The surface this binder covers is assembled from distant parts of one chain: a stretch near the N-terminus, a helix bearing aromatic residues and lysines, and an acidic, partly hydrophobic helix near the C-terminus. The target is a PPM-type phosphatase domain-containing protein from Capnocytophaga.

Target sequence: MKFTIKGFVTNKQSELYSDCADSYAFDTKKHRFAISDGVSISFFSEIWSQILVDNYVKDSCEVNSEFISECQKEWQEKIEEIVHLPNVKWFVKTKYSKKDFAAATFIGLEFLQDEKKWIAQFIGDSFLFFVPKNCSDFQYVLKYPSKRDFVFDNYPDYLASTENNQRGELYTSVEEKIKEGTFFLMTDALSEWFISEMKKDIKSAVDLLVNIENQKDFLKIIQEQRDENLLKNDDSTVLIIEVTNDEQEEFSYSVAHFTNLKNRDFKEQKIDEHIPNKQKENQELSVFDKF

The starting design, an 88-residue helical minibinder: MSEDDREILERLKEIAERAQEVYDRIMERSGDDGEEAKEDSEELAQLQQELLEIIAQAANSDNLYLRSKSQKLMDQLNILIEFNREHQ

Backbone model:
Amino acid sequence: MKFTIKGFVTNKQSELYSDCADSYAFDTKKHRFAISDGVSISFFSEIWSQILVDNYVKDSCEVNSEFISECQKEWQEKIEEIVHLPNVKWFVKTKYSKKDFAAATFIGLEFLQDEKKWIAQFIGDSFLFFVPKNCSDFQYVLKYPSKRDFVFDNYPDYLASTENNQRGELYTSVEEKIKEGTFFLMTDALSEWFISEMKKDIKSAVDLLVNIENQKDFLKIIQEQRDENLLKNDDSTVLIIEVTNDEQEEFSYSVAHFTNLKNRDFKEQKIDEHIPNKQKENQELSVFDKF
Amino acid sequence: MSEDDREILERLKEIAERAQEVYDRIMERSGDDGEEAKEDSEELAQLQQELLEIIAQAANSDNLYLRSKSQKLMDQLNILIEFNREHQ
């Protein structure tokens, strides 16, 4: 089986690239893919979402309480390092003193090469979609979360960066066969838009995303959909995995594109972020968040 | 950036600096500094009032980023007000 990978990410229109709390990752040796939507009002959710996706794709272990505990330790260590840097601003120190935590949604996807199965682990309002090859009926689109009456609101379930602050449960689903078609891992704004577009015309919706070749084309589509009020102005991230049967037992991977728009180092984000000319004006305005 | 927008930005910077000074005083405060705690509460109330005026001024700006940042600073200031209450 052959897997073709594309990844695209962009921030809210009114924010900097460095403010984006969406994270995604993959590892083709582990056959693992992950996406996480950091709750932007929580404390260092961009660090938390990144730790979750990176550790998932590097490991071969189940996402369980031990996995989460190790991620929490790593997050705590990074926070301790940051808050003790010189010139850390009062609102960061205040939140740290109040023991604020990060919250993020999570989706992990693993392809089992020997069993020809796939596993999804998920919590929150980010979505995994599988659209079979030549699908023409939305009823045959597989999605997780699978709840028929799912409501996109401001109160998602999430993994928390500190003990006893998780909201909701992490679910695991096993699918007994890897079929030809396309997997999509999407954060909530893009998921809500994609569900709506597929209900109108599955082929058009799928082709719109699958035919994106670079970040510039992705940004153009996102801006057009936002301007038409079809897509909410929120961080927007998609990981696209096309599956074709090449008559081989071993899995082969082709990375067609993978965008990394930001440096998540708090020190660099605070002091010396390199931004295009248009972003220099916004950098001056963002000084209040960092000082 | 317009002249009005730059003025708003400078006023926001001043509020952020004064908020930092209040935070520093709270962290250095000994348990028997009742007059200092009262003065800090009064300064925070003053900062809140000044920031409300700036938010109203920024609402007339076409700069969406400036309007968003003004609201974010109010959220941060309210966190500091609550923090001060917890340390009295």
């Amino acid at each position: 089986m052959k897997f073709t990978i594309k990844g695209f990410v962009t921030n809210k229109q009114s924010e900097l690239y460095s403010d984006c709390a969406d994270s995604y990752a993959f590892d083709t040796k582990k056959h693992r893919f992950a996406i996480s939507d950091g709750v932007s009002i929580s404390f260092f959710s961009e660090i938390w979402s990144q730790i979750l996706v990176d550790n998932y794709v590097k490991d071969s272990c189940e996402v369980n309480s031990e996995f989460i505990s190790e991620c929490q330790k790593e997050w705590q260590e990074k926070i301790e390092e940051i808050v003790h840097l010189p010139n850390v601003k009062w609102f960061v120190k205040t939140k740290y003193s109040k023991k604020d935590f990060a919250a993020a949604t999570f989706i992990g996807l693993e392809f089992l090469q020997d069993e020809k199965k796939w596993i999804a682990q998920f919590i929150g309002d980010s979505f995994l979609f599988f659209v079979p090859k030549n699908c023409s009926d939305f009823q045959y689109v597989l999605k997780y979360p699978s709840k028929r009456d799912f409501v996109f609101d401001n109160y998602p379930d999430y993994l928390a960066s500190t003990e006893n602050n998780q909201r909701g449960e992490l679910y695991t689903s096993v699918e007994e066969k890897i079929k030809e078609g396309t997997f999509f891992l999407m954060t909530d704004a893009l998921s809500e838009w994609f569900i709506s577009e597929m209900k109108k015309d599955i082929k058009s919706a799928v082709d719109l995303l699958v035919n994106i070749e670079n970040q510039k084309d992705f940004l153009k589509i996102i801006q057009e959909q936002r301007d038409e009020n079809l897509l909410k102005n929120d961080d927007s991230t998609v990981l696209i995995i096309e599956v074709t049967n090449d008559e081989q037992e071993e899995f082969s991977y082709s990375v067609a594109h993978f965008t990394n728009l930001k440096n998540r180092d708090f020190k660099e984000q605070k002091i010396d972020e390199h931004i295009p000319n248009k972003q220099k004006e916004n950098q001056e305005l963002s000084v209040f968040d960092k000082f | 950036m317009s002249e009005d927008d730059r003025e708003i930005l400078e006023r926001l910077k001043e509020i952020a600096e004064r908020a930092q000074e209040v935070y520093d005083r709270i962290m250095e405060r000994s348990g028997d500094d009742g007059e200092e705690a009262k003065e800090d509460s009064e300064e925070l109330a003053q900062l809140q009032q000044e920031l409300l005026e700036i938010i109203a001024q920024a609402a007339n700006s076409d700069n969406l980023y400036l309007r968003s940042k003004s609201q974010k600073l109010m959220d941060q200031l309210n966190i500091l007000i609550e923090f001060n209450r917890e340390h009295q």

All structures and binding outcomes here are computed, and none has been measured. Each candidate makes its replacements in the working design, the best binder so far. At first that is the starting design, which the prediction cannot place reliably on the target.

Were the binder to carry K72R, how would it fare against the target? Likely on par with the starting design. This replacement in the binder's third helix keeps the positive charge while changing the group that carries it. Neither version settles into a dependable pose, so there are no contacts to compare, and K72 stays.

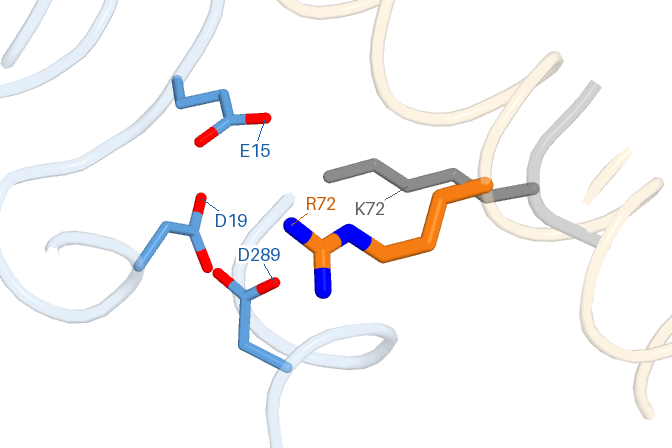
K72R near target E15, D19 and D289, with the old side chain in gray, the new one in orange and target residues in blue. Throughout, dashed lines are the polar contacts of just the one model drawn; only those that persist from model to model count as bonds in the text.

Is there any binding benefit from Y23F+Y65F+Q76H? Yes, a large predicted benefit, and this candidate becomes the working design. The binder now has a well-defined place on the target. F23, in its first helix, rests against target W90, K93 and T94. In its third helix, F65 meets target L16 and L285, while H76 lies against target W90 and F91.

Removing the tyrosine hydroxyls may make those rings easier to bury, and histidine offers a flat face to the target's aromatics. Since the replacements arrive together, none can take the credit alone.

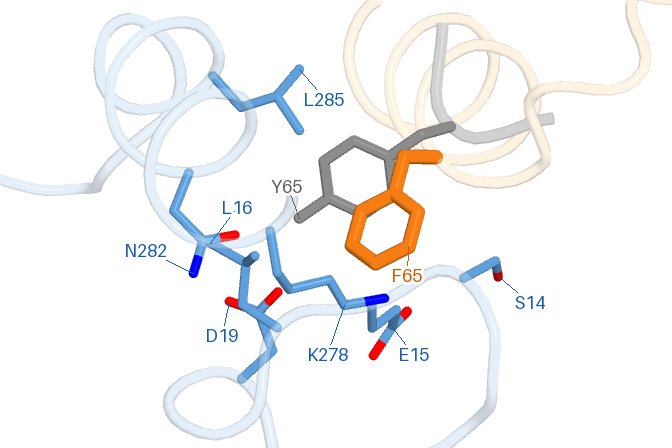
Y65F, with target residues including S14, E15, L16 and L285.

How does L9Y+Q20H+L64F affect the thermodynamic favourability of binding? It is predicted to fall sharply. In the first helix, binder L9 lies against target L285 and F288, whereas tyrosine meets V287 and F288. Binder H20 still touches target W90 but lacks the glutamine's hydrogen bond to its backbone. F64, in the third helix, keeps the leucine's partners, target Q13 and S14.

Elsewhere, binder A16 loses its backbone hydrogen bond to W90, and binder K13 and F65 part from target V287 and L16, respectively. The added rings may nudge the binder out of register, though the blame cannot be divided.

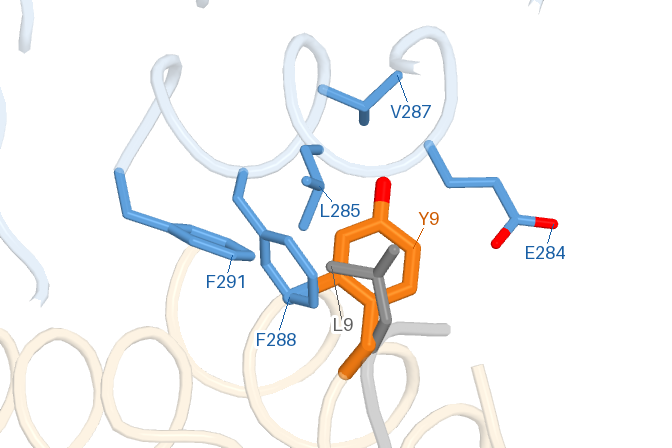
L9Y, with target E284, L285, V287, F288 and F291.

Would you expect L12Y to destabilise the complex? Yes, it is likely to be much less stable. Binder L12, in the first helix, nestles against target F288, but tyrosine finds no lasting partner. Binder I79 picks up target W90 and T94, yet the A16 hydrogen bond to W90 disappears, along with F23's contact with T94 and the salt bridge from binder K72 to target E15. The ring seems to fit poorly where leucine sits, disturbing distant contacts too.

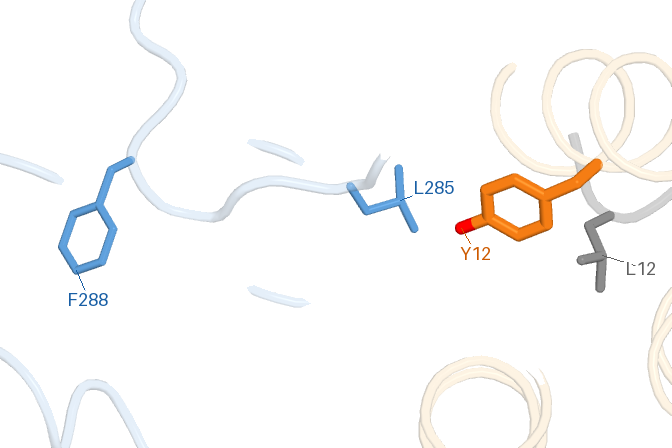
L12Y beside target L285 and F288.

Would L64A+F65N+L80I loosen the binder's hold? Yes, the modelled hold is far weaker, with no reliable pose remaining. All these replacements are in the third helix. Alanine and asparagine strip away hydrophobic surface that L64 and F65 offer to target Q13, S14, L16 and L285, while isoleucine reshapes the side chain that meets target W90. Lost packing is a plausible cause, but no one replacement is isolated.

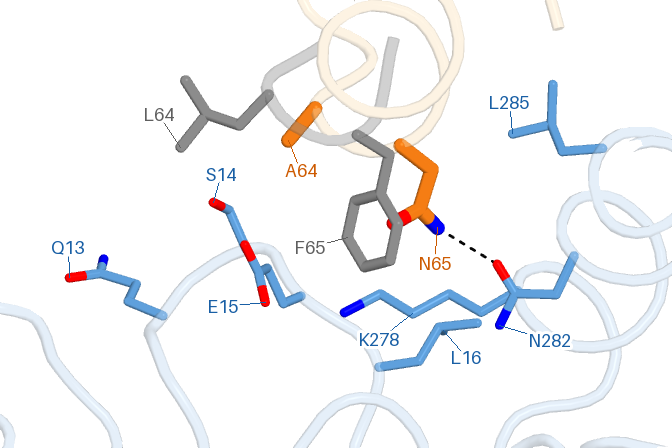
F65N and L64A, with target residues including Q13, S14, L16 and L285.

How would a binder carrying L12F fare? Likely far worse than the working design. Leucine's contact with target F288 gives way to a complex that cannot be placed with confidence. Phenylalanine has no hydroxyl, so the trouble with tyrosine probably goes beyond polarity. Binder position 12 appears to prefer leucine's size and shape to an aromatic ring.

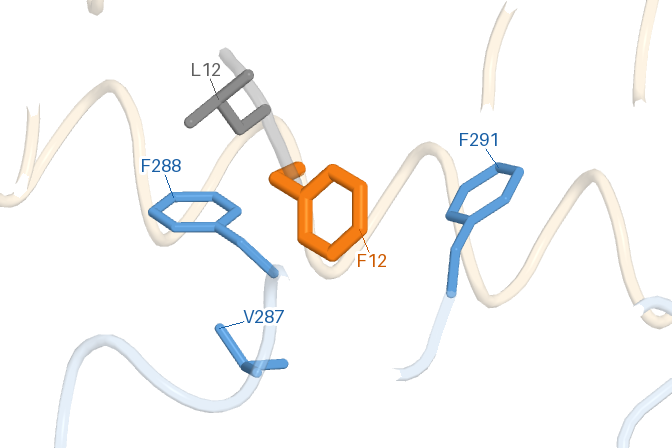
L12F near target V287, F288 and F291.

Does K13G+F23W+F65Y bring any binding benefit? None: it is predicted to be a serious liability. Binder K13 lies against target V287, while glycine only grazes target F291. Binder W23 retains target W90, K93 and T94, and Y65 retains target L16 and L285, so the contacts explain little of the drop. Glycine may weaken the first helix, or the enlarged rings may fit less comfortably among the same neighbours.

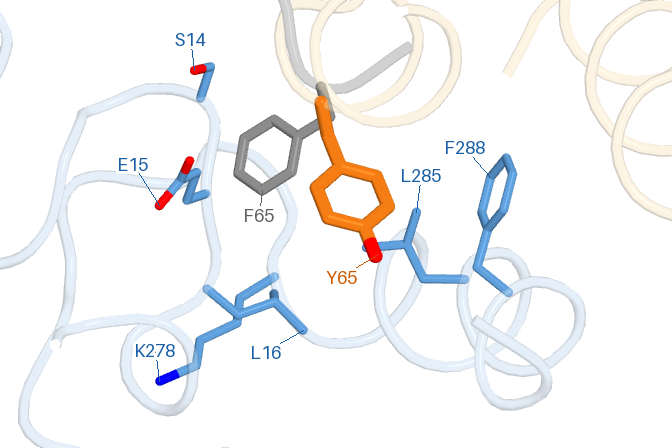
F65Y, with target residues including L16, L285 and F288.

What does A19I do to the favourability of binding? The computed favourability drops steeply. Alanine and isoleucine both touch target W90 from the binder's first helix, but the surroundings shift. Binder L12 and A16 gain contact with target F291, and A16 also reaches K290. Meanwhile A16 loses its hydrogen bond to W90, F23 leaves target T94, and F65 leaves target L16. The branched side chain probably acts as a wedge where alanine lets the helix approach closely.

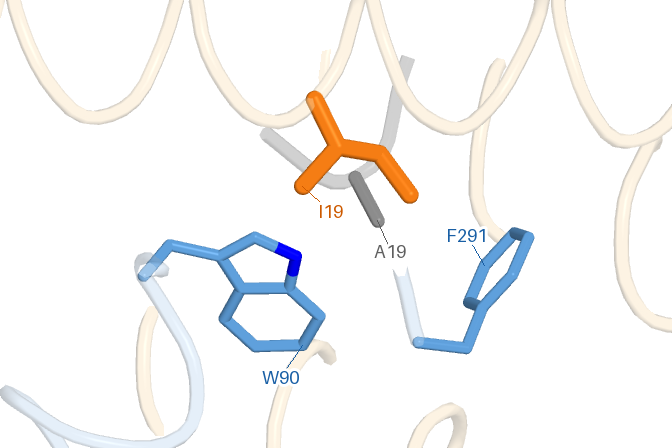
A19I beside target W90 and F291.

Would A16M+L77A+L80F destabilise the complex? Yes, the prediction is a heavy loss of stability and no trustworthy pose. In the working design, all these binder positions are close to target W90: A16 bonds to it through the backbone, L80 packs against it, and L77 just brushes it. Methionine and phenylalanine may crowd the tryptophan, and trimming L77 could weaken the binder's own packing. These effects cannot be separated here.

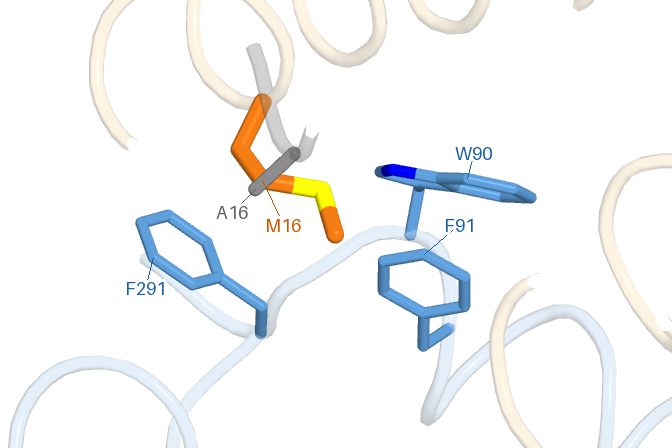
A16M near target W90, F91 and F291.

Would you expect L12I+L64S+F65K to loosen the hold on the target? Yes, it is predicted to loosen greatly, and the binder's position becomes uncertain. Isoleucine moves the branch point of the side chain facing target F288. Serine and lysine put polar groups where binder L64 and F65 cover the target's N-terminal loop and L285. Either a poorer fit or lost hydrophobic contact could be responsible.

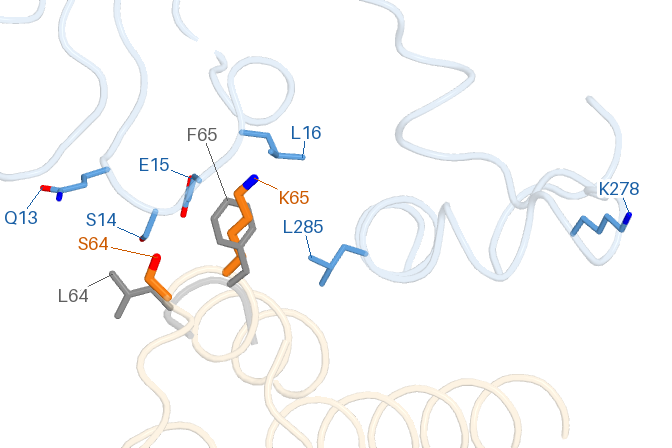
F65K and L64S, with target residues including Q13, S14, L16 and L285.

Were the binder to carry L12A+F23N+L77K, how would it compare? Likely far worse than the working design, again without a dependable pose. Alanine shortens the side chain that reaches target F288, and asparagine removes the ring lying on target W90, K93 and T94. Lysine adds charge at a binder position that hardly meets the target and may instead support the fold. Any of these could contribute.

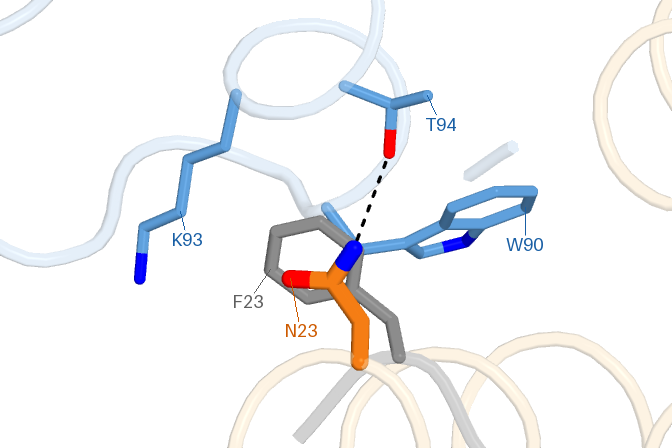
F23N beside target W90, K93 and T94.

Is there a binding benefit from I79L? No, it is a predicted liability, though milder than the preceding losses. In the third helix, binder I79 packs against target K95 and K98, whose long carbon chains provide hydrophobic surface. Leucine keeps only K95. The two residues are isomers, which suggests that the placement of the branch matters for reaching both lysines.

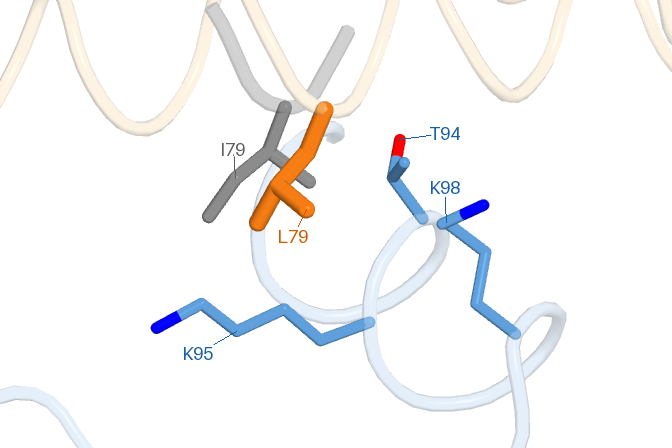
I79L near target T94, K95 and K98.

How is the favourability of binding affected by H76F? It goes down markedly in the prediction. Binder H76 sits against target W90 and F91, and phenylalanine might seem a natural partner for them, yet the candidate has no reliable pose. Histidine's smaller size or polar nitrogens may matter, though the contacts do not reveal which.

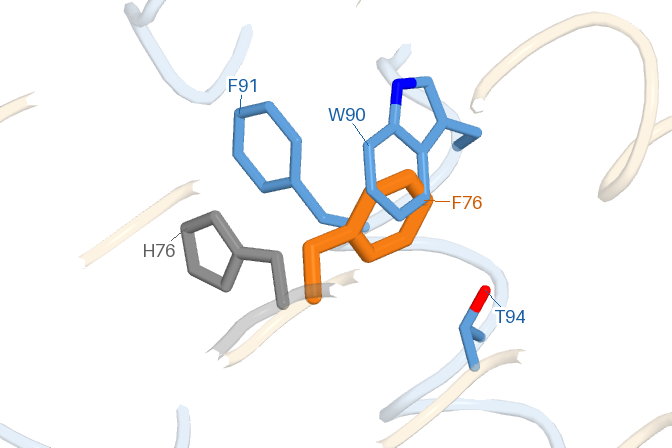
H76F laid onto the earlier design's pose, with target W90, F91 and T94.

Would you expect A16N to destabilise the complex? No, it is likely stabilised, and this candidate becomes the working design. Binder N16 keeps alanine's backbone hydrogen bond to target W90, adds a side-chain hydrogen bond to the same residue, and packs against target F288. Binder K69 gains a salt bridge with target D289, and binder L73 reaches F288.

There are costs: binder K13 leaves target V287, F65 leaves target L285, and Q20 loses its hydrogen bond to the W90 backbone. Still, a compact amide appears to suit this spot, offering a polar interaction that neither alanine nor the longer methionine provides.

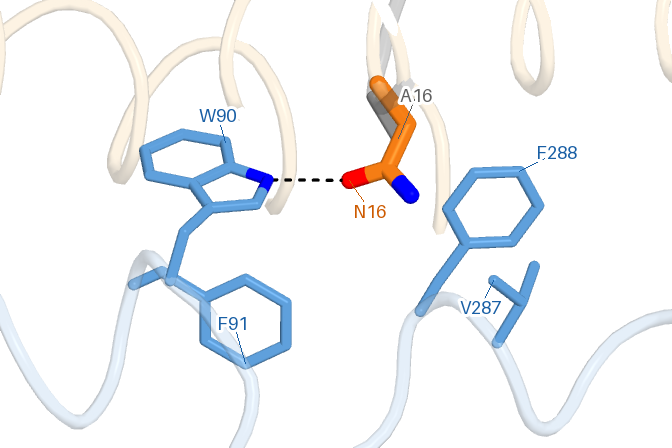
A16N, with target W90, F91, V287 and F288.

The best design overall carries A16N+Y23F+Y65F+Q76H. It is predicted to bind far better than the starting design, with a confidently modelled interface.

Final sequence: MSEDDREILERLKEINERAQEVFDRIMERSGDDGEEAKEDSEELAQLQQELLEIIAQAANSDNLFLRSKSQKLMDHLNILIEFNREHQ

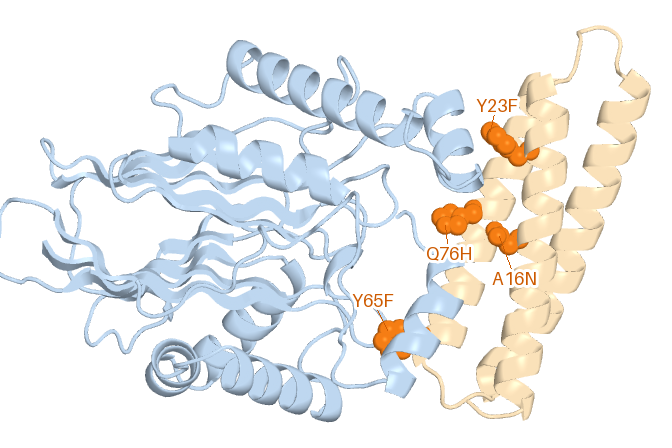
The final complex, with the target in pale blue, the binder in pale orange and side chains that differ from the start as orange spheres.

The predictions favor a binder that fits closely around target W90 and F288. Around W90, they favor a hydrogen-bonding asparagine at binder position 16, a small alanine at 19 and histidine at 76, accompanied by Q20, F23 and L80. Against F288, they favor leucine at binder position 12, with L9, N16 and L73 alongside. Binder L64 and F65 cover the target's N-terminal loop, and isoleucine at 79 spans target K95 and K98. Complementary charges complete the modelled interface: binder R6 pairs with target E284, K69 with D289, K72 with E15 and D19, and both E82 and E86 with K98.

The clearest things to avoid are aromatic rings at binder position 12, branched bulk at 19, phenylalanine at 76 and, less severely, leucine at 79. Small or polar residues at 23, 64 and 65 also look unfavorable, although they appear only in combinations. On this surface, the predictions favor matching shape and well-placed hydrogen bonds over simply adding hydrophobic bulk.